Side-chain swaps in a minibinder against CyaY

The target is CyaY, an iron-sulfur cluster assembly protein from Pseudomonadota. The site covers a face of its beta sheet and the adjoining loops, where charged, aromatic and aliphatic residues lie together.

Target sequence: MDDSEFNALAEQALARIDAALEACDADLDFELAPGGVLEIEFADRSKIIVNRHSIAKEIWVAARAGGFHFRWDGASWRDTRDNAELMEKLSTLASQQAGEAIVLR

The 81-residue binder meets it with an N-terminal strand and two helices.

Starting sequence: MKKRRRTAPPPKSPREARRRAAKAALLRRALPVQEFLGALLAEAEKVEDPEERARLLAAIRRIEDRVGARIVRLLEIIDAQ

Structure prediction before any mutation:
């Protein structure tokens, strides 16, 4: 996968996450920070950060639980450790930090 | 109350402006660190021995996890000021 293809897929992933955050009813705020970093803030002021690693061709997520790395497998973004799908992992992390069930689709 | 925004509203005070500037500065400095760690991962992928490659990748990812957790914690600290 070349840089151009990665950037397009990563932008699509960030756009999907943005749309899911906009559509959910959870008590959270989010914004696109400088450099294309997505910052999610919960009611308790805890954060989730979504960024991309252009050289590694990964999406990176930093959360209270730790750091998570996703690679494109040809059809979806998969956690490099446990193969969980990106939106499913984000839903789990966000639910943990919000203290309520959050589904990001 | 609107809690789902792509772009933050203007800061309400000089204190809020300073917090936002500090967070923006932190995130700007975090990007080159993340890119450097990504470059280390790419070099580790080139190691031919699968067991040594796996050990190097795990070590570098542990560093990425620690850096990520620290960045998130610093953002929380900045917001609390």
């Amino acid at each position: 996968m070349d840089d151009s293809e990665f950037n397009a897929l990563a932008e699509q992933a960030l756009a999907r996450i943005d749309a899911a955050l906009e559509a959910c009813d959870a008590d959270l705020d989010f914004e696109l920070a400088p450099g294309g970093v997505l910052e999610i803030e919960f009611a308790d002021r805890s954060k989730i950060i979504v960024n991309r690693h252009s050289i590694a061709k990964e999406i990176w997520v930093a959360a209270r639980a730790g750091g998570f790395h996703f690679r494109w497998d040809g059809a979806s973004w998969r956690d490099t450790r446990d193969n969980a799908e990106l939106m499913e992992k984000l839903s789990t992390l966000a639910s943990q930090q919000a203290g309520e069930a959050i589904v990001l689709r | 109350m609107k809690k789902r925004r792509r772009t933050a509203p203007p800061p309400k005070s000089p204190r809020e402006a300073r917090r936002r500037a500090a967070k923006a500065a932190l995130l700007r400095r975090a990007l080159p660190v993340q890119e450097f760690l990504g470059a280390l991962l790419a070099e580790a992928e080139k190691v031919e021995d699968p067991e040594e490659r796996a050990r190097l990748l795990a070590a570098i990812r542990r560093i990425e996890d620690r850096v990520g957790a620290r960045i998130v914690r610093l953002l929380e600290i900045i917001d609390a000021q």

Every structure and binding outcome described here is computed rather than measured. Each step applies swaps to the current lead, the best binder so far, and swapped positions always belong to the binder.

1. K3->R/L31->A/D65->R alters a strand lysine that grazes target L28 to F30, a first-helix leucine against target G35, and a second-helix aspartate bonded to target R81 and the G67 backbone. For binding, the combination is predicted to be detrimental. The variant has no reliable placement. One plausible cause is that R65 replaces a salt bridge with repulsion.

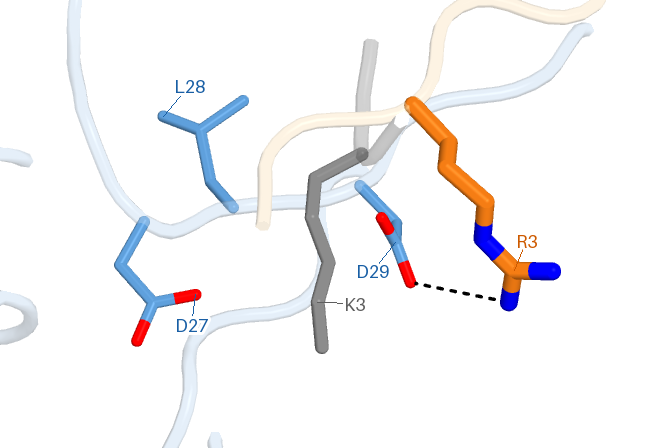
K3->R is shown near target D27, L28 and D29, with the old side chain gray, the new one orange and target residues blue. In every panel, a dashed line is a polar contact in that particular model; some don't hold up in repeat predictions, and the text doesn't count them.

2. E64->H/L75->W changes the second helix, where E64 hydrogen-bonds to target H53 and H69 and L75 rests against target K47 and I49. The variant's predicted affinity sinks below that of the current lead. Its contacts are uncertain, but histidine may miss the glutamate's bonds, or tryptophan may be too bulky.

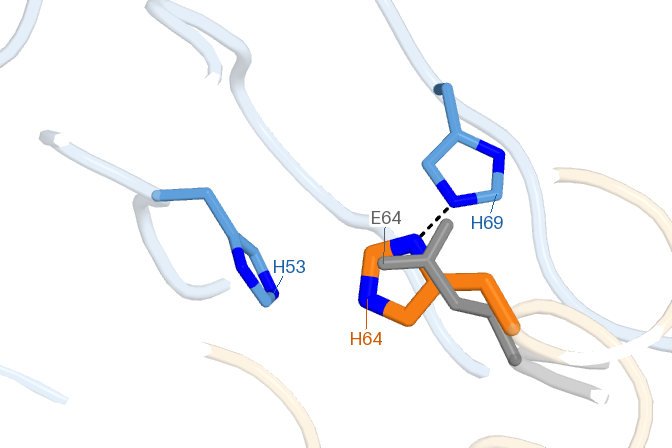
E64->H is shown with target H53 and H69.

3. K3->R/E35->Y/D65->E changes the lightly engaged K3, replaces a first-helix glutamate bonded to the target S54 backbone, and lengthens the acid facing target G67 and R81. Under these swaps, computed affinity goes down. No dependable pose emerges. E65 keeps its charge, so its extra reach or either companion swap could be responsible.

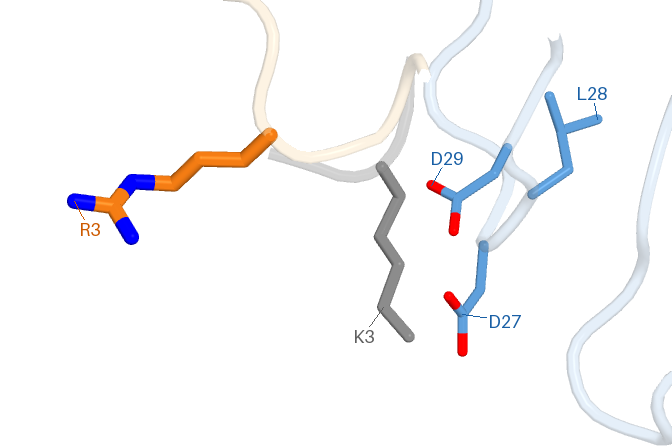
K3->R is overlaid on the earlier pose beside target D27, L28 and D29.

4. G68->P/L75->M/D79->E falls within the second helix. G68 skims target W60 and A62, L75 meets target K47 and I49, and D79 forms a salt bridge with K47. Against the current lead, the variant is predicted to be a poorer binder. Its placement is unresolved. Proline, which disrupts helical hydrogen bonding, is a likely suspect.

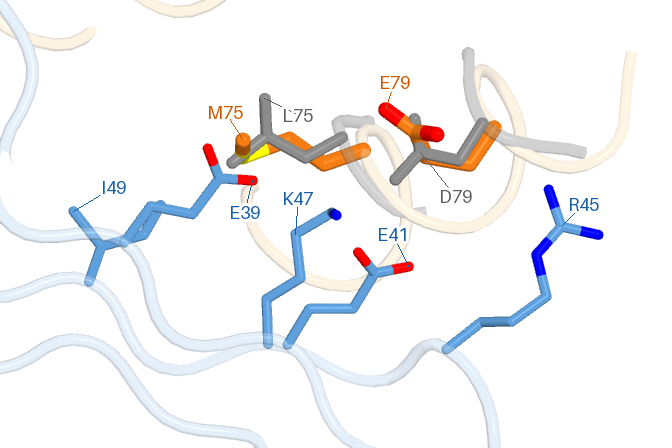
D79->E and L75->M are shown with target E39, E41, K47 and I49.

5. R4->H/R5->N/Q34->N replaces strand arginines, the first against target E22 and F30 and the second brushing F30 and E31. First-helix Q34 bonds to target N51 and touches H53 and W60. The predicted effect on binding is about neutral, and the swaps are not kept. H4 retains target F30, which N5 grazes, while N34 retains W60 and makes a backbone hydrogen bond with H53. Preserved aromatic contacts may explain the tolerance.

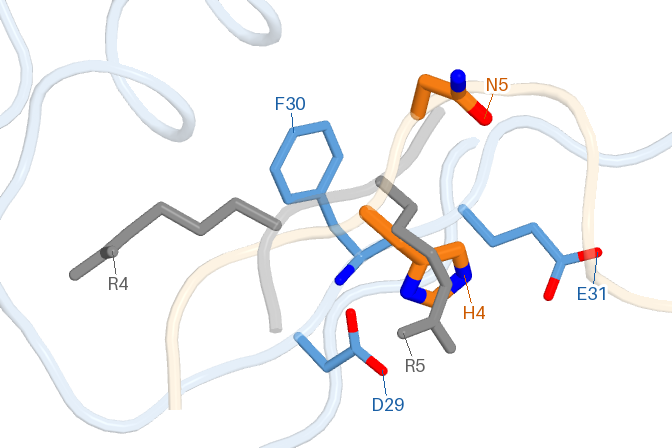
R4->H and R5->N appear near target D29, F30 and E31, with the old binder overlaid on the new pose.

6. R6->S/D79->L replaces strand R6, which pairs with target D18 and shares a backbone hydrogen bond with L32, and D79, the partner of target K47. Modelled affinity falls below that of the current lead. The complex is poorly defined, perhaps because neither replacement can form a salt bridge.

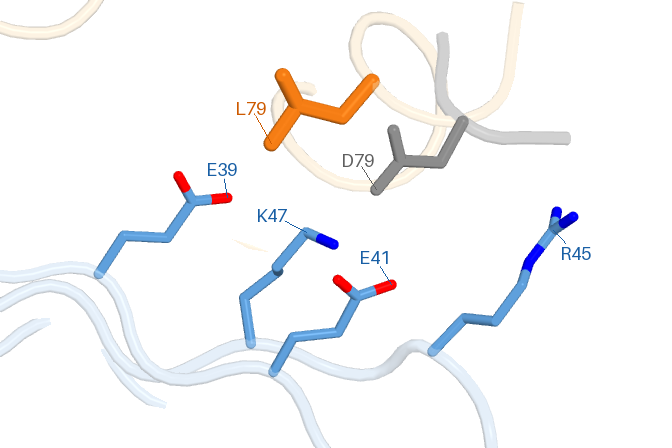
D79->L is shown with target E39, E41, R45 and K47.

7. A8->D/A24->S/E76->R changes a loop alanine near target E31, a first-helix alanine near target P34, and a second-helix glutamate against target S46. Expected affinity goes down. No clear pose results. R76 could be repelled by nearby target R45 and K47, or D8 by E31.

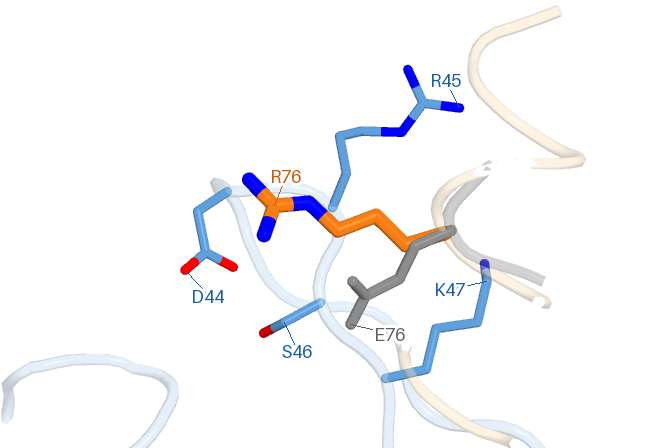
E76->R is shown with target D44 through K47.

8. K3->R/L41->K/D79->L alters the peripheral K3, a first-helix leucine brushing target A56 and E58, and the acid paired with target K47. The swaps are predicted to leave a poorer binder. New contacts cannot be assigned, although loss of the K47 salt bridge would also fit step 6.

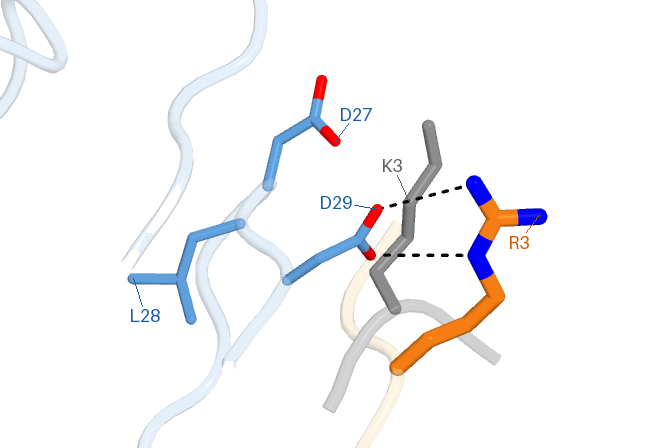
K3->R is shown beside target D27, L28 and D29.

9. K2->H/K23->D/E64->R changes a strand lysine grazing target D29 and reverses two charges. First-helix K23 pairs with target E39, and E64 bonds to target H53 and H69. For binding, the set is computed to be detrimental. The pose is uncertain. D23 would face another acid, and arginine cannot accept hydrogen bonds as glutamate does, so either may contribute.

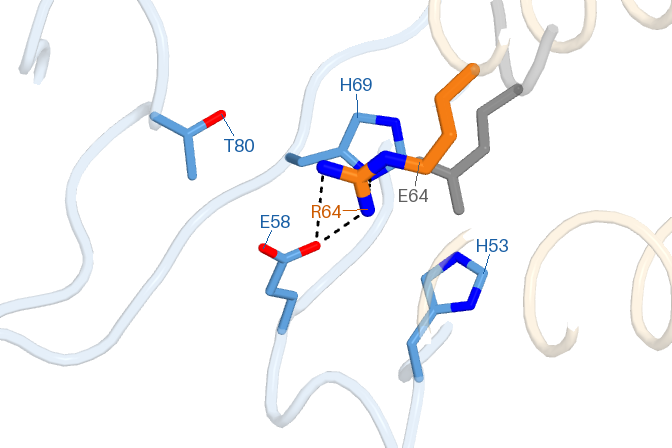
E64->R is shown with target H53, E58, H69 and T80.

10. L27->G/E64->H removes a first-helix side chain lightly touching target A33 and V37, and replaces the partner of target H53 and H69. Predicted affinity drops below that of the current lead. No placement is trustworthy. Suspicion again falls on position 64, though glycine may also loosen the helix.

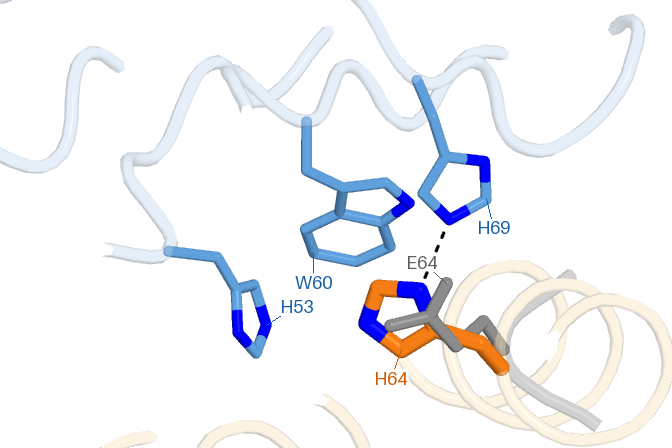
E64->H is shown with target H53, W60 and H69.

11. R4->I/V72->D replaces the arginine against target E22 and F30 and a second-helix valine against target K47 and A62. Computed affinity goes down sharply. The variant finds no convincing pose. Position 4 tolerates histidine in step 5, so burying a charge beside A62 seems the likelier cause.

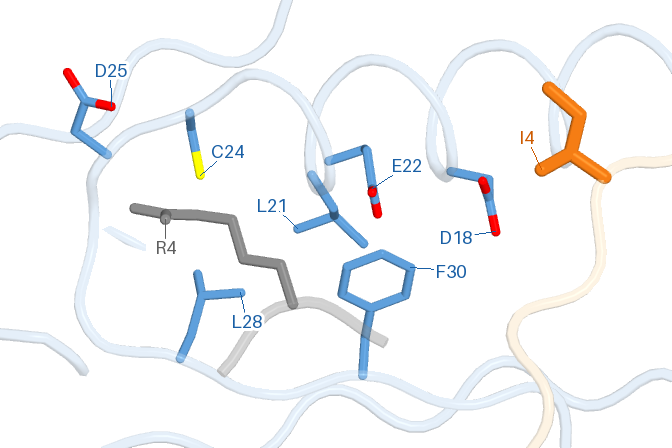
R4->I is overlaid on the earlier pose near target D18, E22 and F30.

12. E45->K/D65->P/D79->I replaces acids that form salt bridges with target R71, R81 and K47, respectively. The variant is predicted to be a far poorer binder than the current lead. Its interface is unresolved. Lost charge pairing on both helices and a proline within the second probably compound each other.

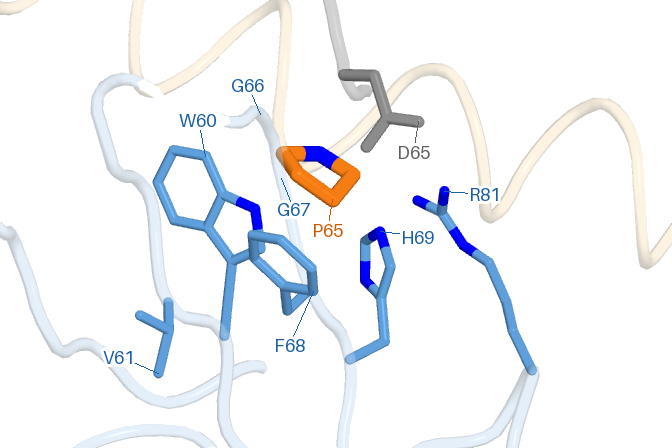
D65->P is overlaid on the earlier pose near target G66, G67, H69 and R81.

13. L31->D/A69->Y/A80->Y replaces the leucine against target G35 and two second-helix alanines without persistent contacts. For binding, the set is predicted to be strongly beneficial, and it becomes the current lead. D31 hydrogen-bonds to target N51 and touches H53, Y69 lies against target R64, and Y80 bonds to target E41 and touches R45. Binder Q34 shifts its hydrogen bonding from target N51 to W60 and H69, and binder L27 settles against target V37. Binder A39 and E45 lose target I55 and R71. Better polar pairing and wider coverage may explain the gain, but no swap is isolated.

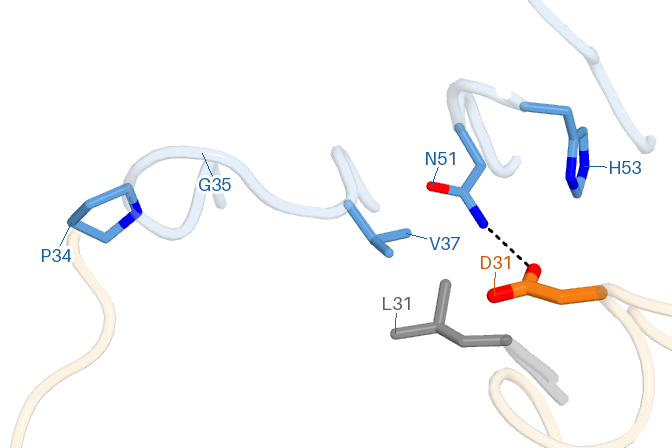
L31->D is shown with target G35, V37, N51 and H53.

14. K23->R/I71->R changes the lysine paired with target E39 and a second-helix isoleucine against target W60. Predicted affinity sinks far below that of the current lead. No reliable pose remains. R23 preserves its charge, so placing a charge at the hydrophobic W60 contact is the more probable cause.

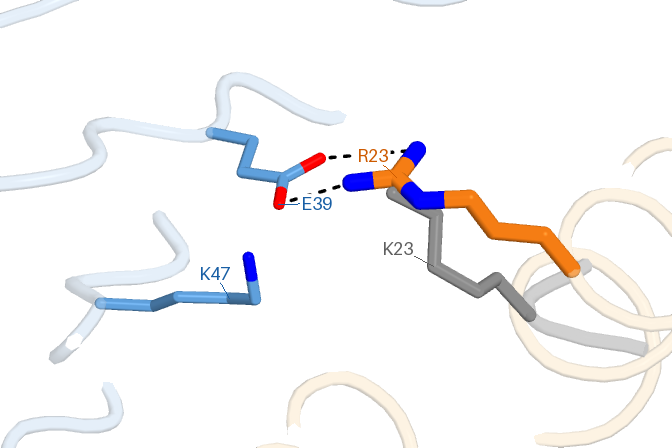
K23->R is shown with target E39 and K47.

15. K3->A/R6->M/G68->N alters the strand and second helix. In the current lead, K3 bonds to the backbone of target L21, E22 and C24, R6 touches target E31, and G68 skims target A62, A63, G66 and G67. Modelled affinity goes down. A3 and M6 meet target F30, while N68 bonds to target W60 and presses against A62 and G67. Binder Q34 loses its bond to target H69. The new contacts apparently fail to offset the lost bonds or possible crowding at position 68.

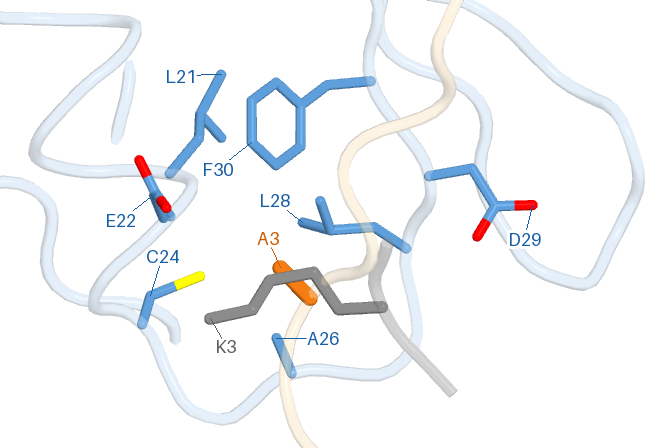
K3->A is shown with target L21, E22, C24 and F30.

16. Y69->A/V72->F trims the tyrosine against target R64 and enlarges the valine against target A62 and A63. The pair is predicted to leave a much poorer binder. Its placement is uncertain. Phenylalanine may not fit so close to the sheet, although this step alone cannot separate the swaps.

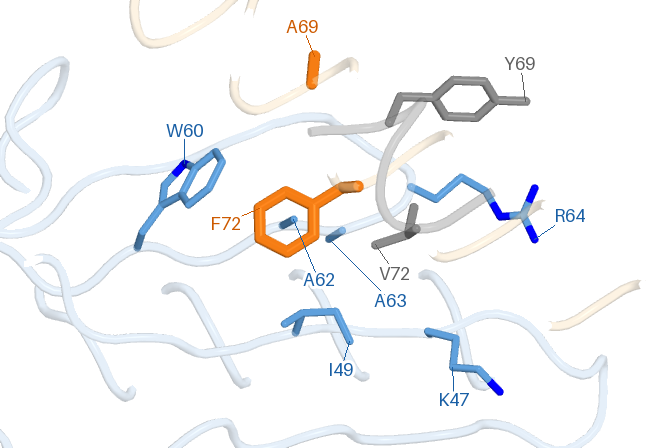
V72->F and Y69->A are shown with target K47, A62, A63 and R64.

17. E35->T/Y80->Q replaces a glutamate touching target H53 and I55 and bonded to the I55 and A56 backbone, plus the tyrosine at target E41 and R45. The pair is computed to be beneficial for binding and is carried forward. T35 hydrogen-bonds to target H53, Q80 makes no lasting contact, and binder A30 reaches target W60. Binder D31 and Q34 lose their bonds to target N51 and W60. The shorter threonine may let the first helix sit closer, though either swap could contribute.

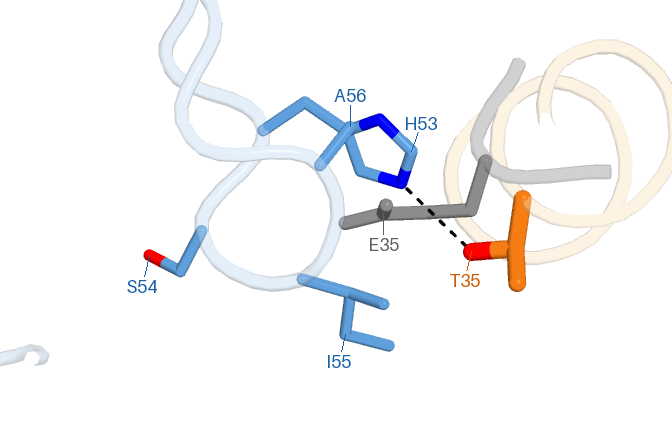
E35->T is shown with target H53 through A56.

18. G38->L/Y69->A changes a first-helix glycine without stable contacts and the tyrosine against target R64. Predicted affinity rises above that of the current lead, and both swaps are kept. L38 rests against target A56, A69 skims the target around R64, and binder A8 meets target E31. Binder R73 no longer sits near the like-charged R64, and binder E76 leaves target S46 and K47. Leucine plausibly adds packing and steadies the helix. Tolerance of A69 here points toward F72 as the problem in step 16.

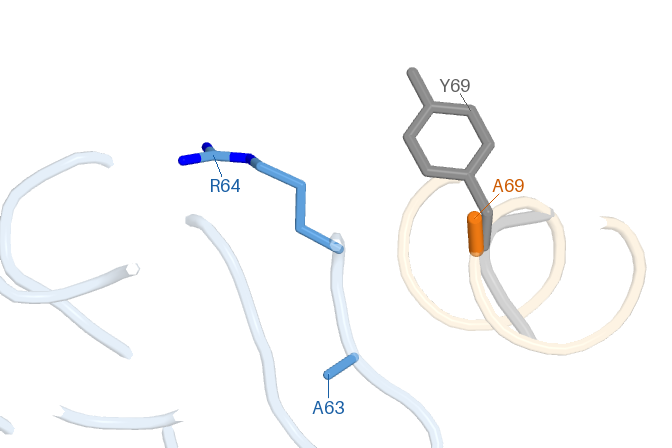
Y69->A is shown with target A63 and R64.

19. M1->V/E64->N changes the terminal methionine, which grazes target D25 to D27, and the glutamate bonded to target H69. Computed affinity goes down steeply. V1 has no persistent contact, while N64 bonds to target H69 and the G67 backbone. Binder A30 loses target W60, and binder L38 moves from target A56 to E58. The shorter, neutral side chain may draw the helices out of position, although the terminal swap cannot be excluded.

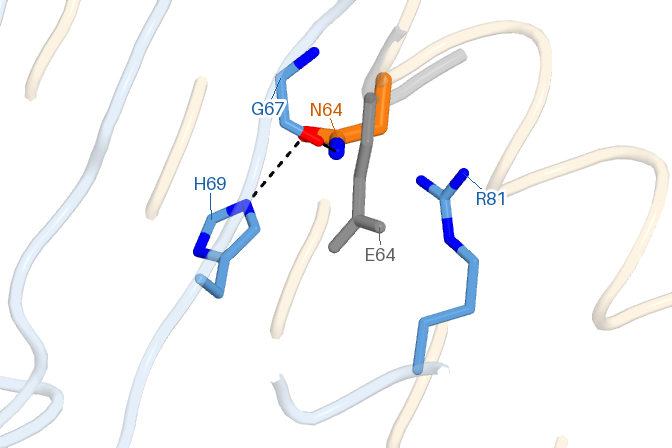
E64->N is shown with target G67, H69 and R81.

The best design overall comes from step 18 and carries L31->D/E35->T/G38->L/A80->Q relative to the start. It has a confidently modelled interface and is predicted to bind far better than the starting design.

Final sequence: MKKRRRTAPPPKSPREARRRAAKAALLRRADPVQTFLLALLAEAEKVEDPEERARLLAAIRRIEDRVGARIVRLLEIIDQQ

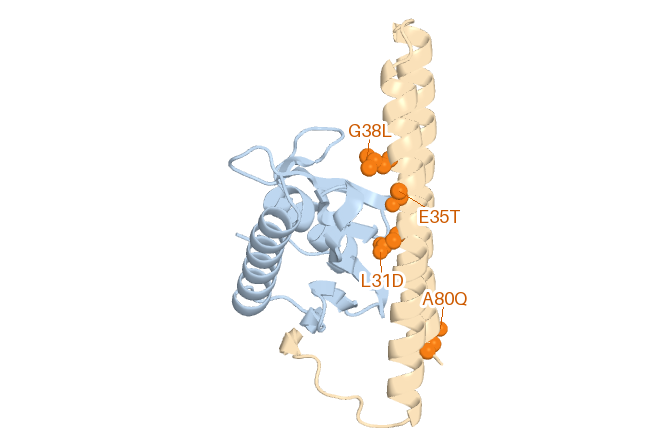
The final complex shows the target in pale blue and the binder in pale orange, with side chains that differ from the start as orange spheres.

Against CyaY, the predictions favor a closely fitted nonpolar center. Binder A30, Q34 and I71 gather around target W60, while binder V72 and L75 together cover target K47, I49, A62 and A63. Along the first helix, the favored combination has aspartate at 31, a short hydrogen-bonding residue at 35 for target H53, and an aliphatic residue at 38 for target A56, although each arrives alongside other swaps.

Around this center, the predictions favor glutamate at binder position 64 for target H69, aspartate at 65 for target G67 and R81, aspartate at 79 for target K47, and lysine at 23 for target E39. Binder positions 69 and 80 do not appear to need aromatic side chains. On the evidence of combined swaps, the predictions disfavor charge at 71 or 72, extra bulk at 68, 72 or 75, proline in the second helix, and replacement of the acids at 64, 65 and 79.